# Fitting a helical minibinder to a (2Fe-2S)-binding protein

How does a binder cover a surface where oily side chains sit among acids and small polar groups? This site, on a (2Fe-2S)-binding protein from Myxococcota, combines a helix bearing both hydrophobic residues and aspartates with loops containing serine, cysteine and proline. Burying hydrophobic surface is generally favorable, but burying a polar group without a partner carries a cost.

Target sequence: MTTIRFEPANYEVKDVAPGTALVDVTDEHPGAEVPFSCRSASCGTCRIEIVEGAEGLSEIDDDEQDVLDIFGNEPRVRLCCQTKLVKDVPRLVVRVCDPD

Starting minibinder, 84 residues: SSMSPLEKAKKELEEVVKEVDKVKDEKARKKIKEAKKFGYELLEELEKMDPREDPVLYKLKMKALISDIVFLEKLLEKMKEKNN

Co-folded model of the target and the binder:
């Protein structure tokens, strides 16, 4: 089970199991304050920086990479809507990216 | 004389849409179509909202609209670089 911390909201969700998509977590927990628009890797609205726990996350596929390339491939940045917890980690810490 | 942040975002979205509609790349056109749809949906929602009633949700939707516009601007920039 993994604890996920969302910044800058400082919101935590405990006991997240491997196999869980982050979008399902944020849909049940609006206090995480992750903005969404498309949810289909067609925009960069849900960009998050993986501060801690990246080793527990799903791989970046071509569609996600195409959007990240447009935003300049900042280190450790992913699309929340394309990110899934696949392996337990002690903590997953993500930070919502500024839109500009 | 001064525009609200929402009025500025609307103008920016309309301006970038005119330019991205000229992009011919098939994969980019799919992303543009979706970003345009979501950008205008967010704009419509924000225009109907009272920011005093739910300021957190309003702020999140404004961030989403601005990010959608930035995405279109960066995509346009990238497509112009490919064609040069």
């Amino acid at each position: 089970m993994t604890t996920i911390r969302f910044e800058p909201a400082n919101y935590e969700v405990k006991d997240v199991a491997p196999g869980t998509a982050l979008v399902d977590v944020t849909d049940e927990h609006p206090g995480a304050e992750v903005p969404f628009s498309c949810r289909s890797a067609s925009c960069g609205t849900c960009r998050i920086e993986i501060v801690e726990g990246a080793e527990g996350l799903s791989e970046i596929d071509d569609d996600e990479q195409d959007v990240l390339d447009i935003f300049g491939n900042e280190p450790r940045v992913r699309l929340c809507c394309q990110t899934k917890l696949v392996k337990d980690v002690p903590r997953l810490v993500v930070r919502v990216c500024d839109p500009d | 004389s001064s525009m609200s942040p929402l009025e500025k975002a609307k103008k920016e979205l309309e301006e970038v849409v005119k330019e991205v509609d000229k992009v011919k790349d098939e994969k980019a056109r799919k992303k543009i179509k979706e970003a345009k749809k979501f950008g205008y949906e967010l704009l419509e929602e924000l225009e109907k909202m009272d920011p005093r009633e739910d300021p957190v949700l309003y702020k999140l939707k404004m961030k989403a609209l601005i990010s959608d516009i930035v995405f279109l601007e960066k995509l346009l920039e990238k497509m112009k670089e490919k064609n040069n």

All structures here are computed, so every effect on binding is a prediction rather than a measurement.

The binder meets the target through its helices 2 and 3. On helix 2, K27 forms a salt bridge with target D66, K31 hydrogen-bonds to the backbone of target A41, and E34 bonds to target S40 and S42. On helix 3, binder F71 nestles among target S42, C43, V67, I70 and F71.

Each round modifies the current lead, initially the starting design. Residues belong to the binder unless marked as the target's.

## The serine- and cysteine-rich loop and its flanks

In round 1, I66->R with K74->Y ranks worse than the start. Both sit on helix 3, where I66 rests on target P99 and K74 lies against target I70 and F71. The variant cannot be placed reliably on the target, so its contacts are unknown. Putting a charge beside the proline may be costly, but the mutations are not tested separately.

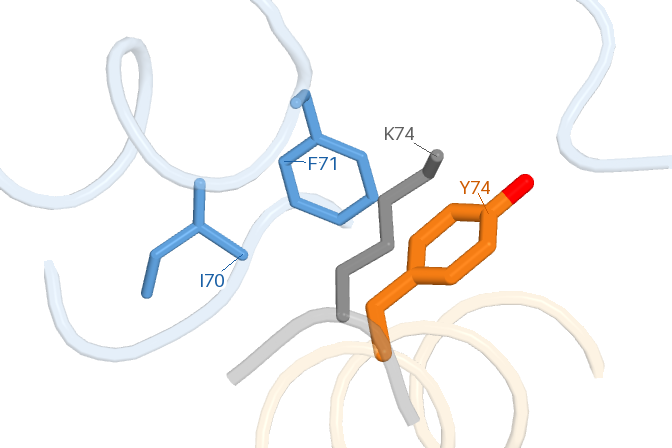
K74->Y beside target I70 and F71, with the old side chain in gray, the new one in orange and target residues in blue. Each close-up shows one of several predicted models, with close polar atoms joined by dashes; only those that persist from model to model count as bonds in the text.

Round 2 combines F38->K with A64->M and comes out behind in the prediction. F38, on helix 2, covers target S37 and C38, while A64, on helix 3, only grazes target P35, F36 and T45. No dependable arrangement of the complex emerges. Methionine may need more room than the loop allows, or lysine may be a poor substitute for the ring.

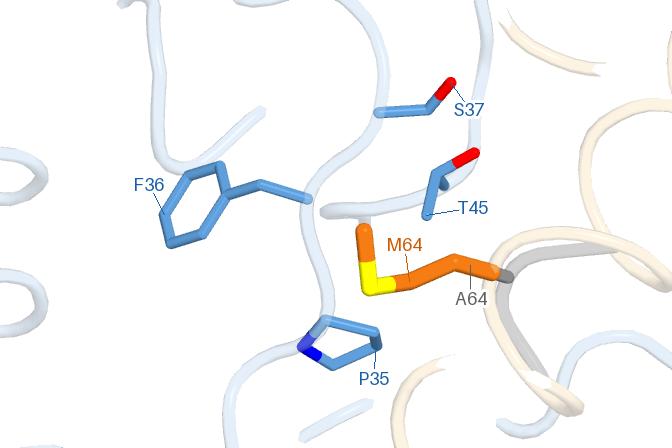
A64->M near target P35, F36, S37 and T45.

F38->V alone, in round 3, ranks about level with the current lead and is not kept. The shorter valine still touches target S37 but no longer reaches target C38, and E34 loses its hydrogen bonds to target S40 and S42. Neither the aromatic ring nor those bonds appear essential.

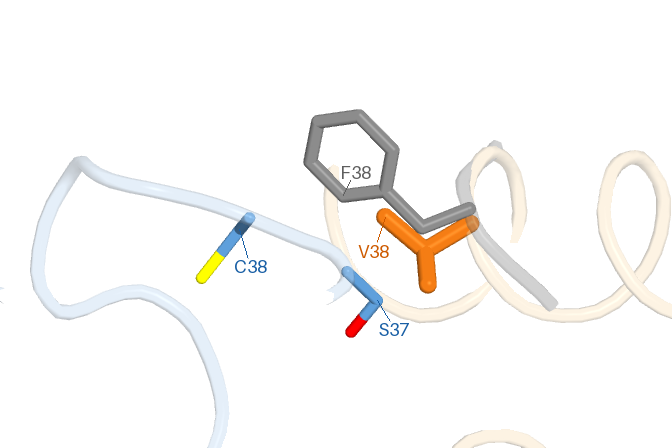
F38->V beside target S37 and C38.

Round 4 tries F38->Q, which is predicted to bind about as well as the start. Glutamine preserves the packing against target S37 and C38, and hydrogen-bonds to the serine and to the cysteine's backbone. Elsewhere, S67 meets target T45, but E34 loses its bond to target S40 and binder F71 leaves target V67. Gains and losses may cancel, and F38 stays.

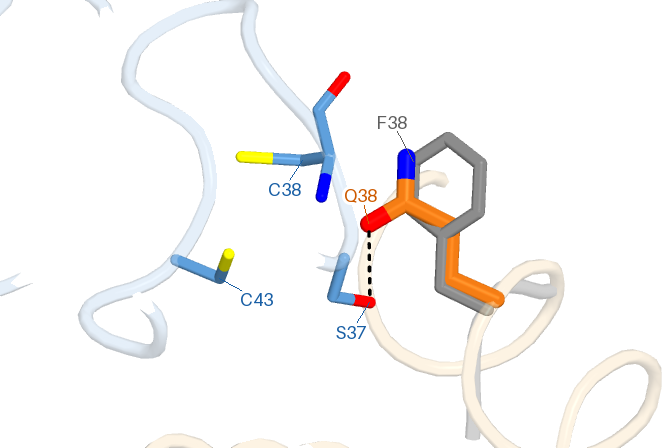
F38->Q with target S37, C38 and C43.

With A64->R, the round 5 design is expected to be a weaker binder. A small methyl group at the edge of target P35, F36 and T45 becomes a long, charged chain, and the binder's placement turns uncertain. This mutation stands alone, so it suggests more directly that position 64 tolerates bulk or charge poorly.

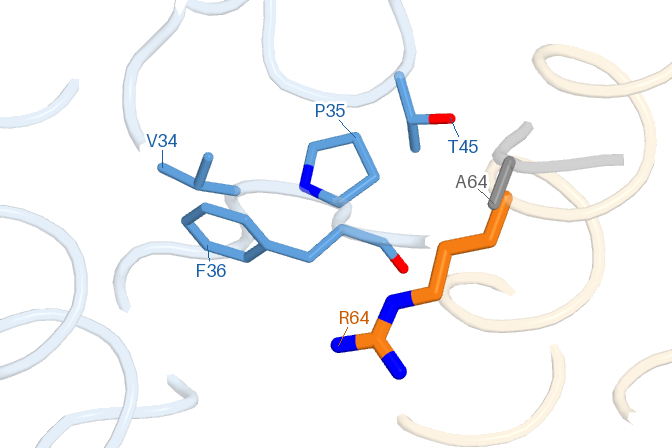
A64->R near target V34, P35, F36 and T45.

Round 6 pairs F38->D with F71->V and is predicted to bind worse. It removes the ring over target S37 and C38 together with the ring that spans the target's loop and helix. The new contacts cannot be read with confidence. Since position 38 accepts valine and glutamine, shrinking binder F71 is a plausible cause, though an aspartate facing this acidic target could also hurt.

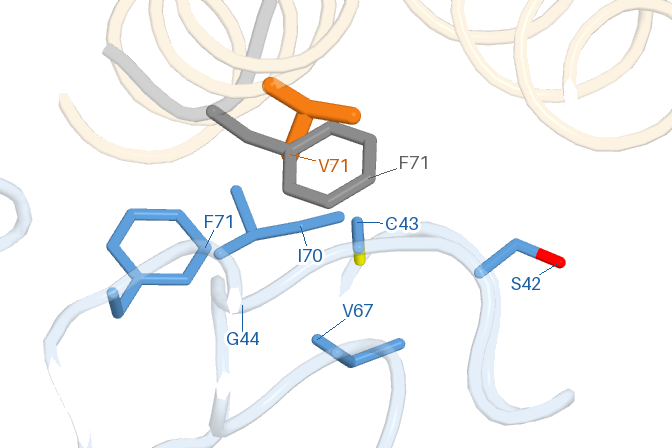
Binder F71->V among target S42, C43, V67, I70 and F71.

In round 7, A35->I, A64->I and K74->R together rank worse. A35, on helix 2, only brushes target S42, A64 lightly meets the same loop, and K74 leans on target I70 and F71. The variant yields no trustworthy binding geometry. Branched side chains may crowd the loop where alanines fit, although arginine's share is unknown.

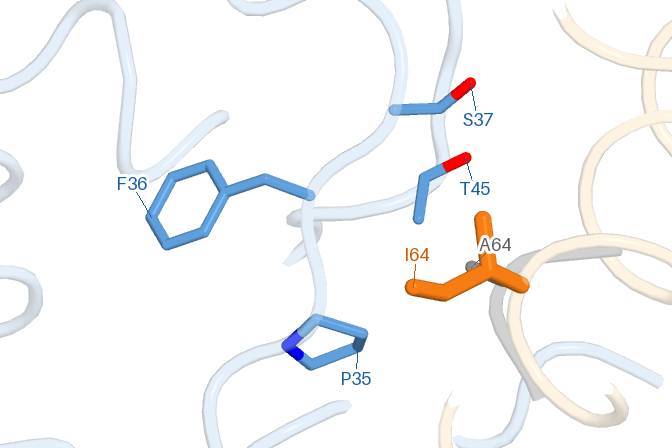
A64->I beside target P35, F36, S37 and T45.

## The target helix around I70

Round 8 introduces V56->L and K78->Y, and the design comes out ahead in the prediction, becoming the current lead. The mutations lie toward opposite ends of helix 3. Leucine contacts target E33 as valine does, while tyrosine extends the lysine's contact with target I70 to include target D69. A broad ring plausibly covers this helix better, though leucine may contribute too. Meanwhile, K31 gains contacts with target S42 and the backbone of target D63, F38 reaches target C43, and K74 leaves target I70.

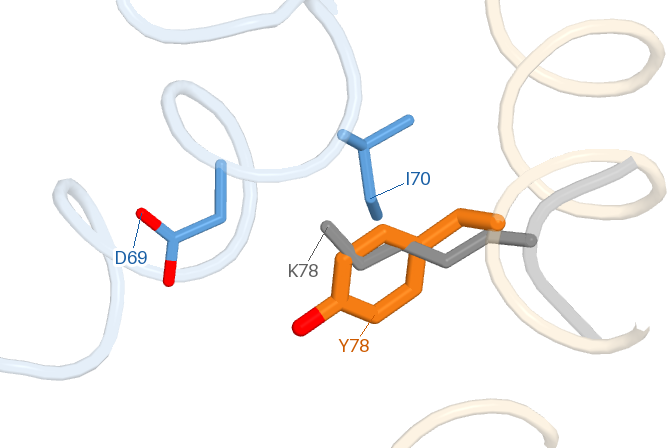
K78->Y beside target D69 and I70.

Adding K31->Y and K63->R in round 9 gives what is expected to be a stronger binder, and both are carried forward. Tyrosine gives up the lysine's hydrogen bonds to the backbone of target A41 and D63, along with its contact with target D66. It keeps target S42 and V67 and reaches target I70, so it may suit this hydrophobic patch better.

On helix 3, R63 keeps the lysine's packing against target P35 and trades target P99 for a salt bridge with target D98. D68 gains hydrogen bonds to target S37 and T45, while some packing against target F36 and C43 is lost. Either mutation could account for the gain.

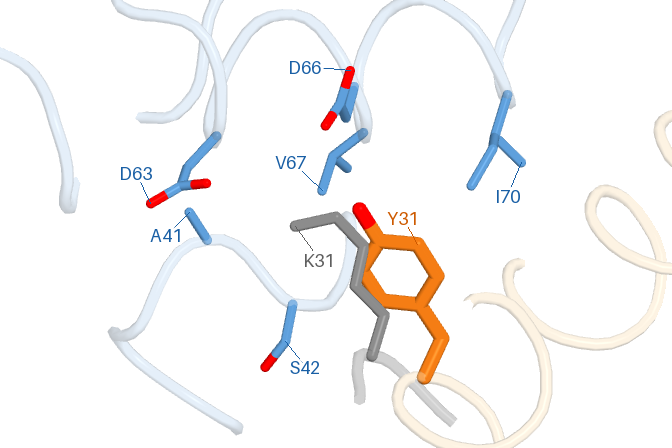
K31->Y among target A41, S42, D63, D66, V67 and I70.

## The target's C-terminal tail and acidic edges

Round 10 brings E34->S, S67->H and V70->W, and ranks far worse. Serine loses the glutamate's bonds to target S40 and S42. On helix 3, histidine keeps position 67 against target T45 and adds target P99, while tryptophan keeps target P99 and swaps target D100 for target R47 and F71. Packing also grows around target F36, but D68 loses its bonds to target S37 and T45. The larger side chains may disturb the fit of helix 3 even as they touch more of the target.

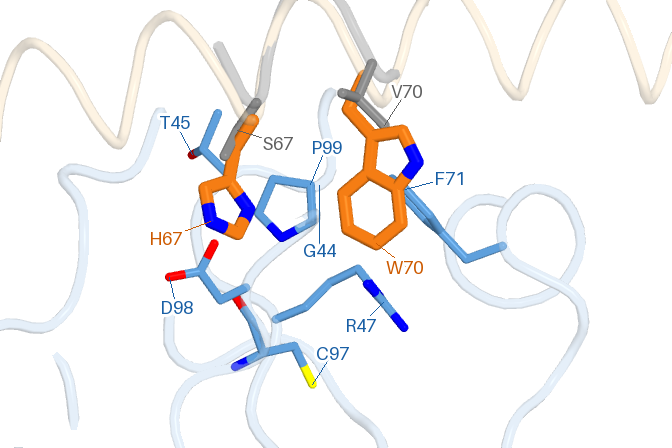
S67->H and V70->W near target T45, R47, F71 and P99.

K27->R with Y31->F, in round 11, is predicted to bind worse. Arginine retains the salt bridge to target D66, without the lysine's packing, and also pairs with target D63. Phenylalanine keeps the tyrosine's partners and adds target D66, while E34 loses its bond to target S42. These contacts do not clearly explain the decline.

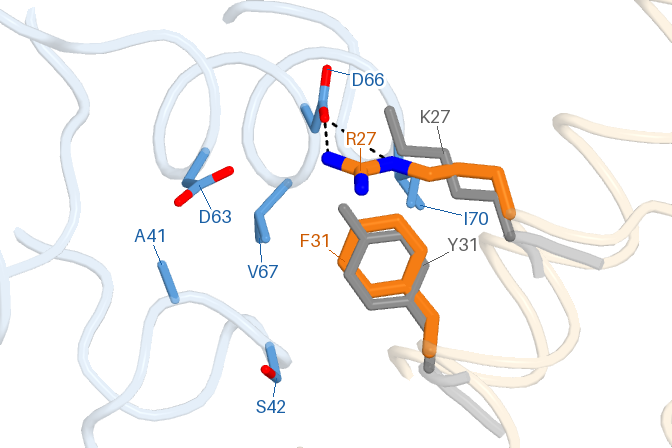
Y31->F and K27->R with target S42, D63, D66, V67 and I70.

In round 12, L56->F comes out behind in the prediction. Leucine touches target P30 and E33, whereas phenylalanine meets only the glutamate. Farther away, E34 loses its bond to target S40, and D68 its bonds to target S37 and T45. The rigid ring may fit this edge less well than an aliphatic chain and shift the binder.

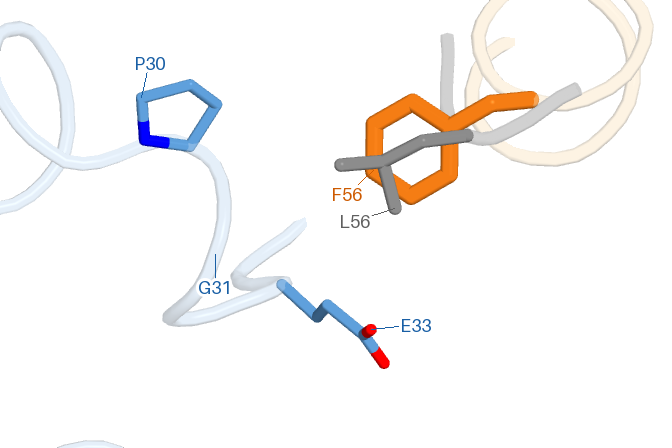
L56->F beside target P30, G31 and E33.

Round 13, with L60->W and S67->D, is expected to give a far weaker binder. On helix 3, tryptophan holds the leucine's contact with target E33 but loses target P35. Aspartate lies against target T45, as serine does, and also target P99, where a partly buried charge may be costly. L56 and K59 lose target E33, and Y31 moves from target I70 to target D66 as K30 pairs with target D63. Either mutation might drive this broad rearrangement.

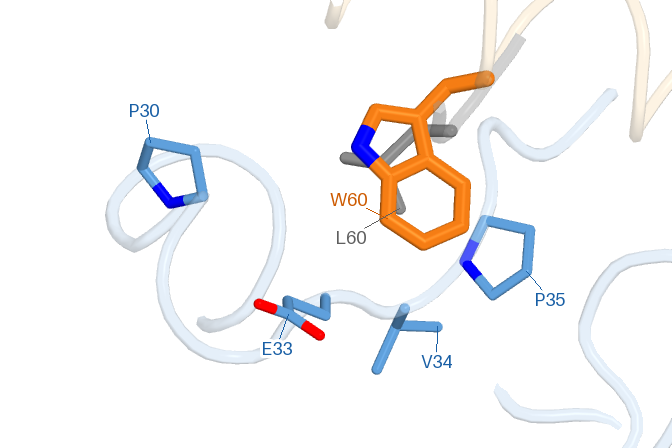
L60->W near target P30, E33, V34 and P35.

## Target S37 and the prolines

L42->F, alone in round 14, ranks better and joins the current lead. On helix 2, leucine scarcely reaches target S37, whereas phenylalanine settles against it. D68 loses its hydrogen bond to target T45, but the ring appears to more than compensate, probably by filling space beside the loop.

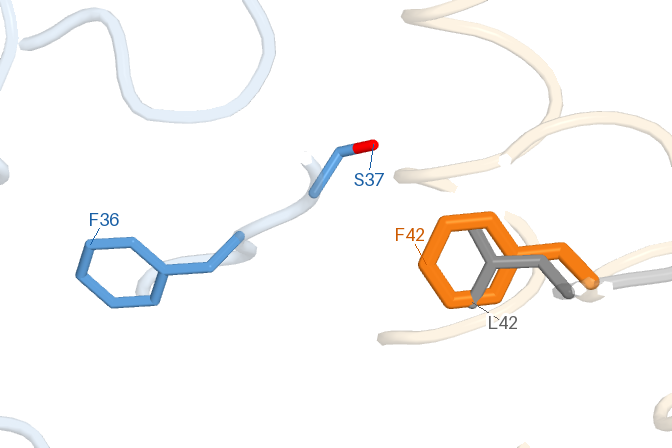
L42->F beside target F36 and S37.

Round 15 tests L60->V with V70->M, and the pair is predicted to bind worse. V60 retains the contacts with target E33 and P35. Methionine stays on target P99 while exchanging target D100 for target F71, and D68 regains its bond to target T45. The contacts offer no clear cause, and restoring that bond is evidently not enough to improve the design.

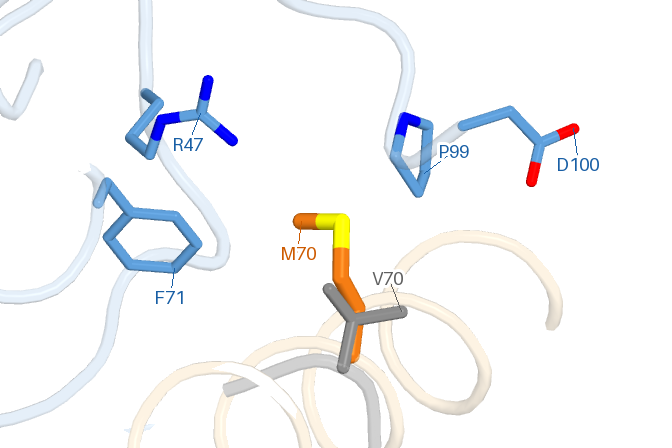
V70->M among target R47, F71, P99 and D100.

In round 16, E34->S, R63->I and E81->K come out ahead in the prediction, and all are kept. Going into this round, R63 only skims target P35 and the tail from target V96 to P99, with no salt bridge. Isoleucine packs against target P35, a plausible nonpolar match for the proline ring.

S34 gives up the bonds to target S40 and S42, and position 81, on helix 3, has no lasting target contact before or after. Isoleucine is the most visible explanation but is not isolated. Because E34->S is tolerated here, the large drop in round 10 more likely involves H67 or W70.

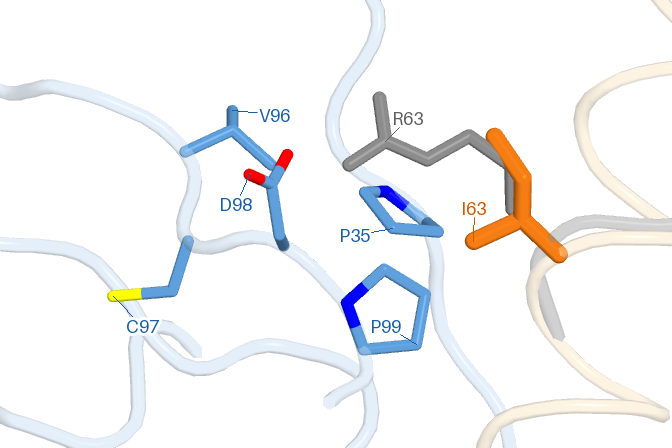
R63->I with target P35, V96, C97, D98 and P99.

## Around target T45 and V67

S67->G, in round 17, leaves the ranking essentially unchanged, and serine stays. Serine rests against target T45, while glycine makes only faint contact with target T45 and P99. The serine side chain seems to contribute little. Together with the histidine and aspartate variants, this suggests that being small is what matters here.

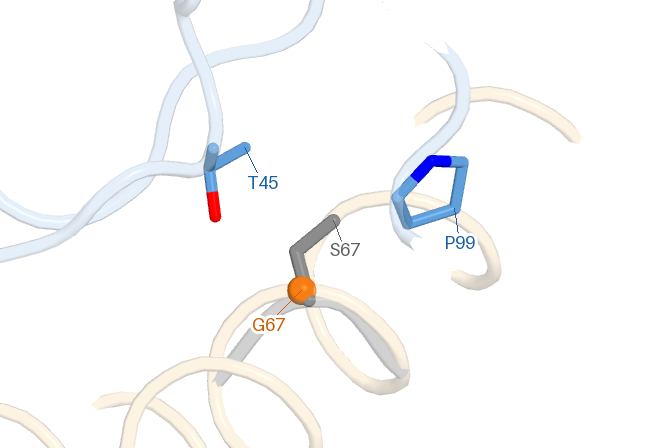
S67->G near target T45 and P99.

Round 18 applies F42->L and A64->S and is predicted to bind far worse. Leucine loses the ring's contact with target S37, while serine turns the alanine's light touch into a hydrogen bond to the backbone of target F36. L60 leaves target P35, and Y31 again moves from target I70 to target D66. Reversing round 14 probably explains some of the loss, and a hydroxyl at position 64 may add to it despite the new bond.

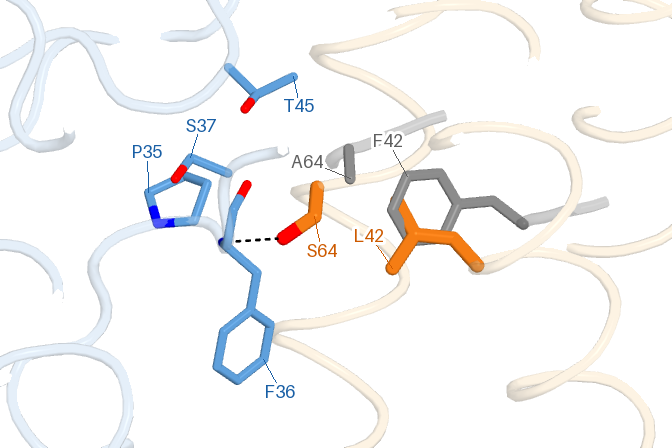
A64->S and F42->L beside target P35, F36, S37 and T45.

In round 19, Y31->K, I63->K and V70->I rank far worse. K31 keeps target V67 but loses target S42 and I70, and K63 hardly meets target P35. Binder I70 adds target D100 to the valine's contact with target P99. The lost packing at positions 31 and 63 is a likely cause, consistent with rounds 9 and 16, though the effects cannot be separated.

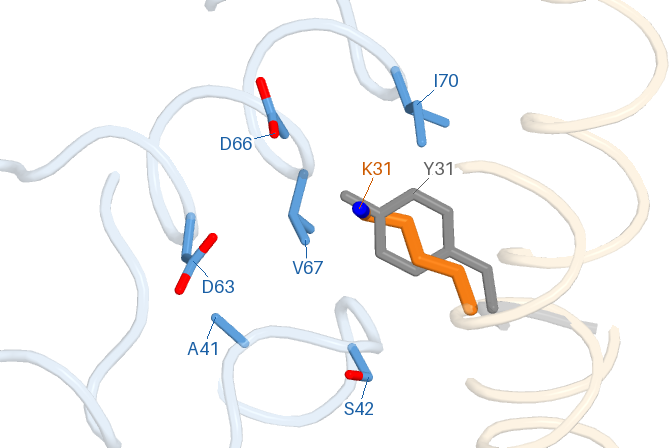
Y31->K among target A41, S42, D63, D66, V67 and I70.

## The whole interface

The best design is the lead from round 16, which ranks far better than the start and has a confidently predicted interface. It carries K31->Y, E34->S, L42->F, V56->L, K63->I, K78->Y and E81->K.

Final sequence: SSMSPLEKAKKELEEVVKEVDKVKDEKARKYIKSAKKFGYEFLEELEKMDPREDPLLYKLKMIALISDIVFLEKLLEYMKKKNN

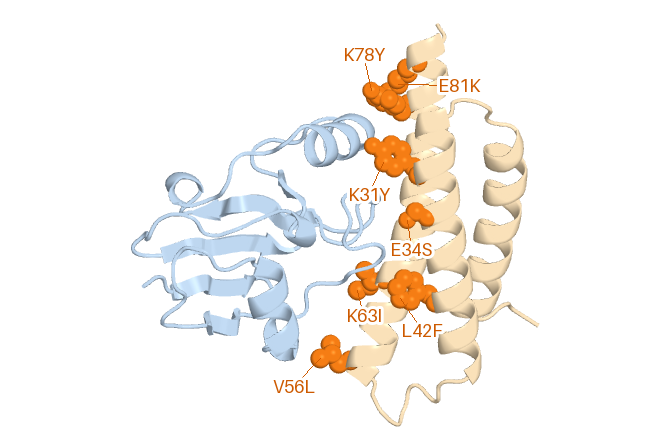
The final complex, with the target in pale blue, the binder in pale orange and side chains that differ from the start as orange spheres.

The predictions favor aromatic cover for the target helix. Binder Y31, F71 and Y78, together with L75, gather around target I70, while K74 lies against target F71 and K27 pairs with target D66. Along the loop, they favor phenylalanine at position 42 against target S37, which also hydrogen-bonds to D68.

Medium-sized aliphatic side chains appear to suit the edges: L56 and L60 by target E33, L60 and I63 on target P35, and I66 and V70 on target P99. Position 38 accepts phenylalanine, valine or glutamine in the starting design, and the hydrogen bonds of E34 seem dispensable.

The predictions also favor keeping alanine at position 64 and serine or glycine at 67. They disfavor arginine at 64 and phenylalanine at 56. With less certainty, since the mutations come in groups, they disfavor tryptophan at 60 or 70, histidine or aspartate at 67, valine at 71, and a return to lysine at 31 and 63. Across this site, well-fitted nonpolar packing is a better guide to predicted binding than added hydrogen bonds or salt bridges.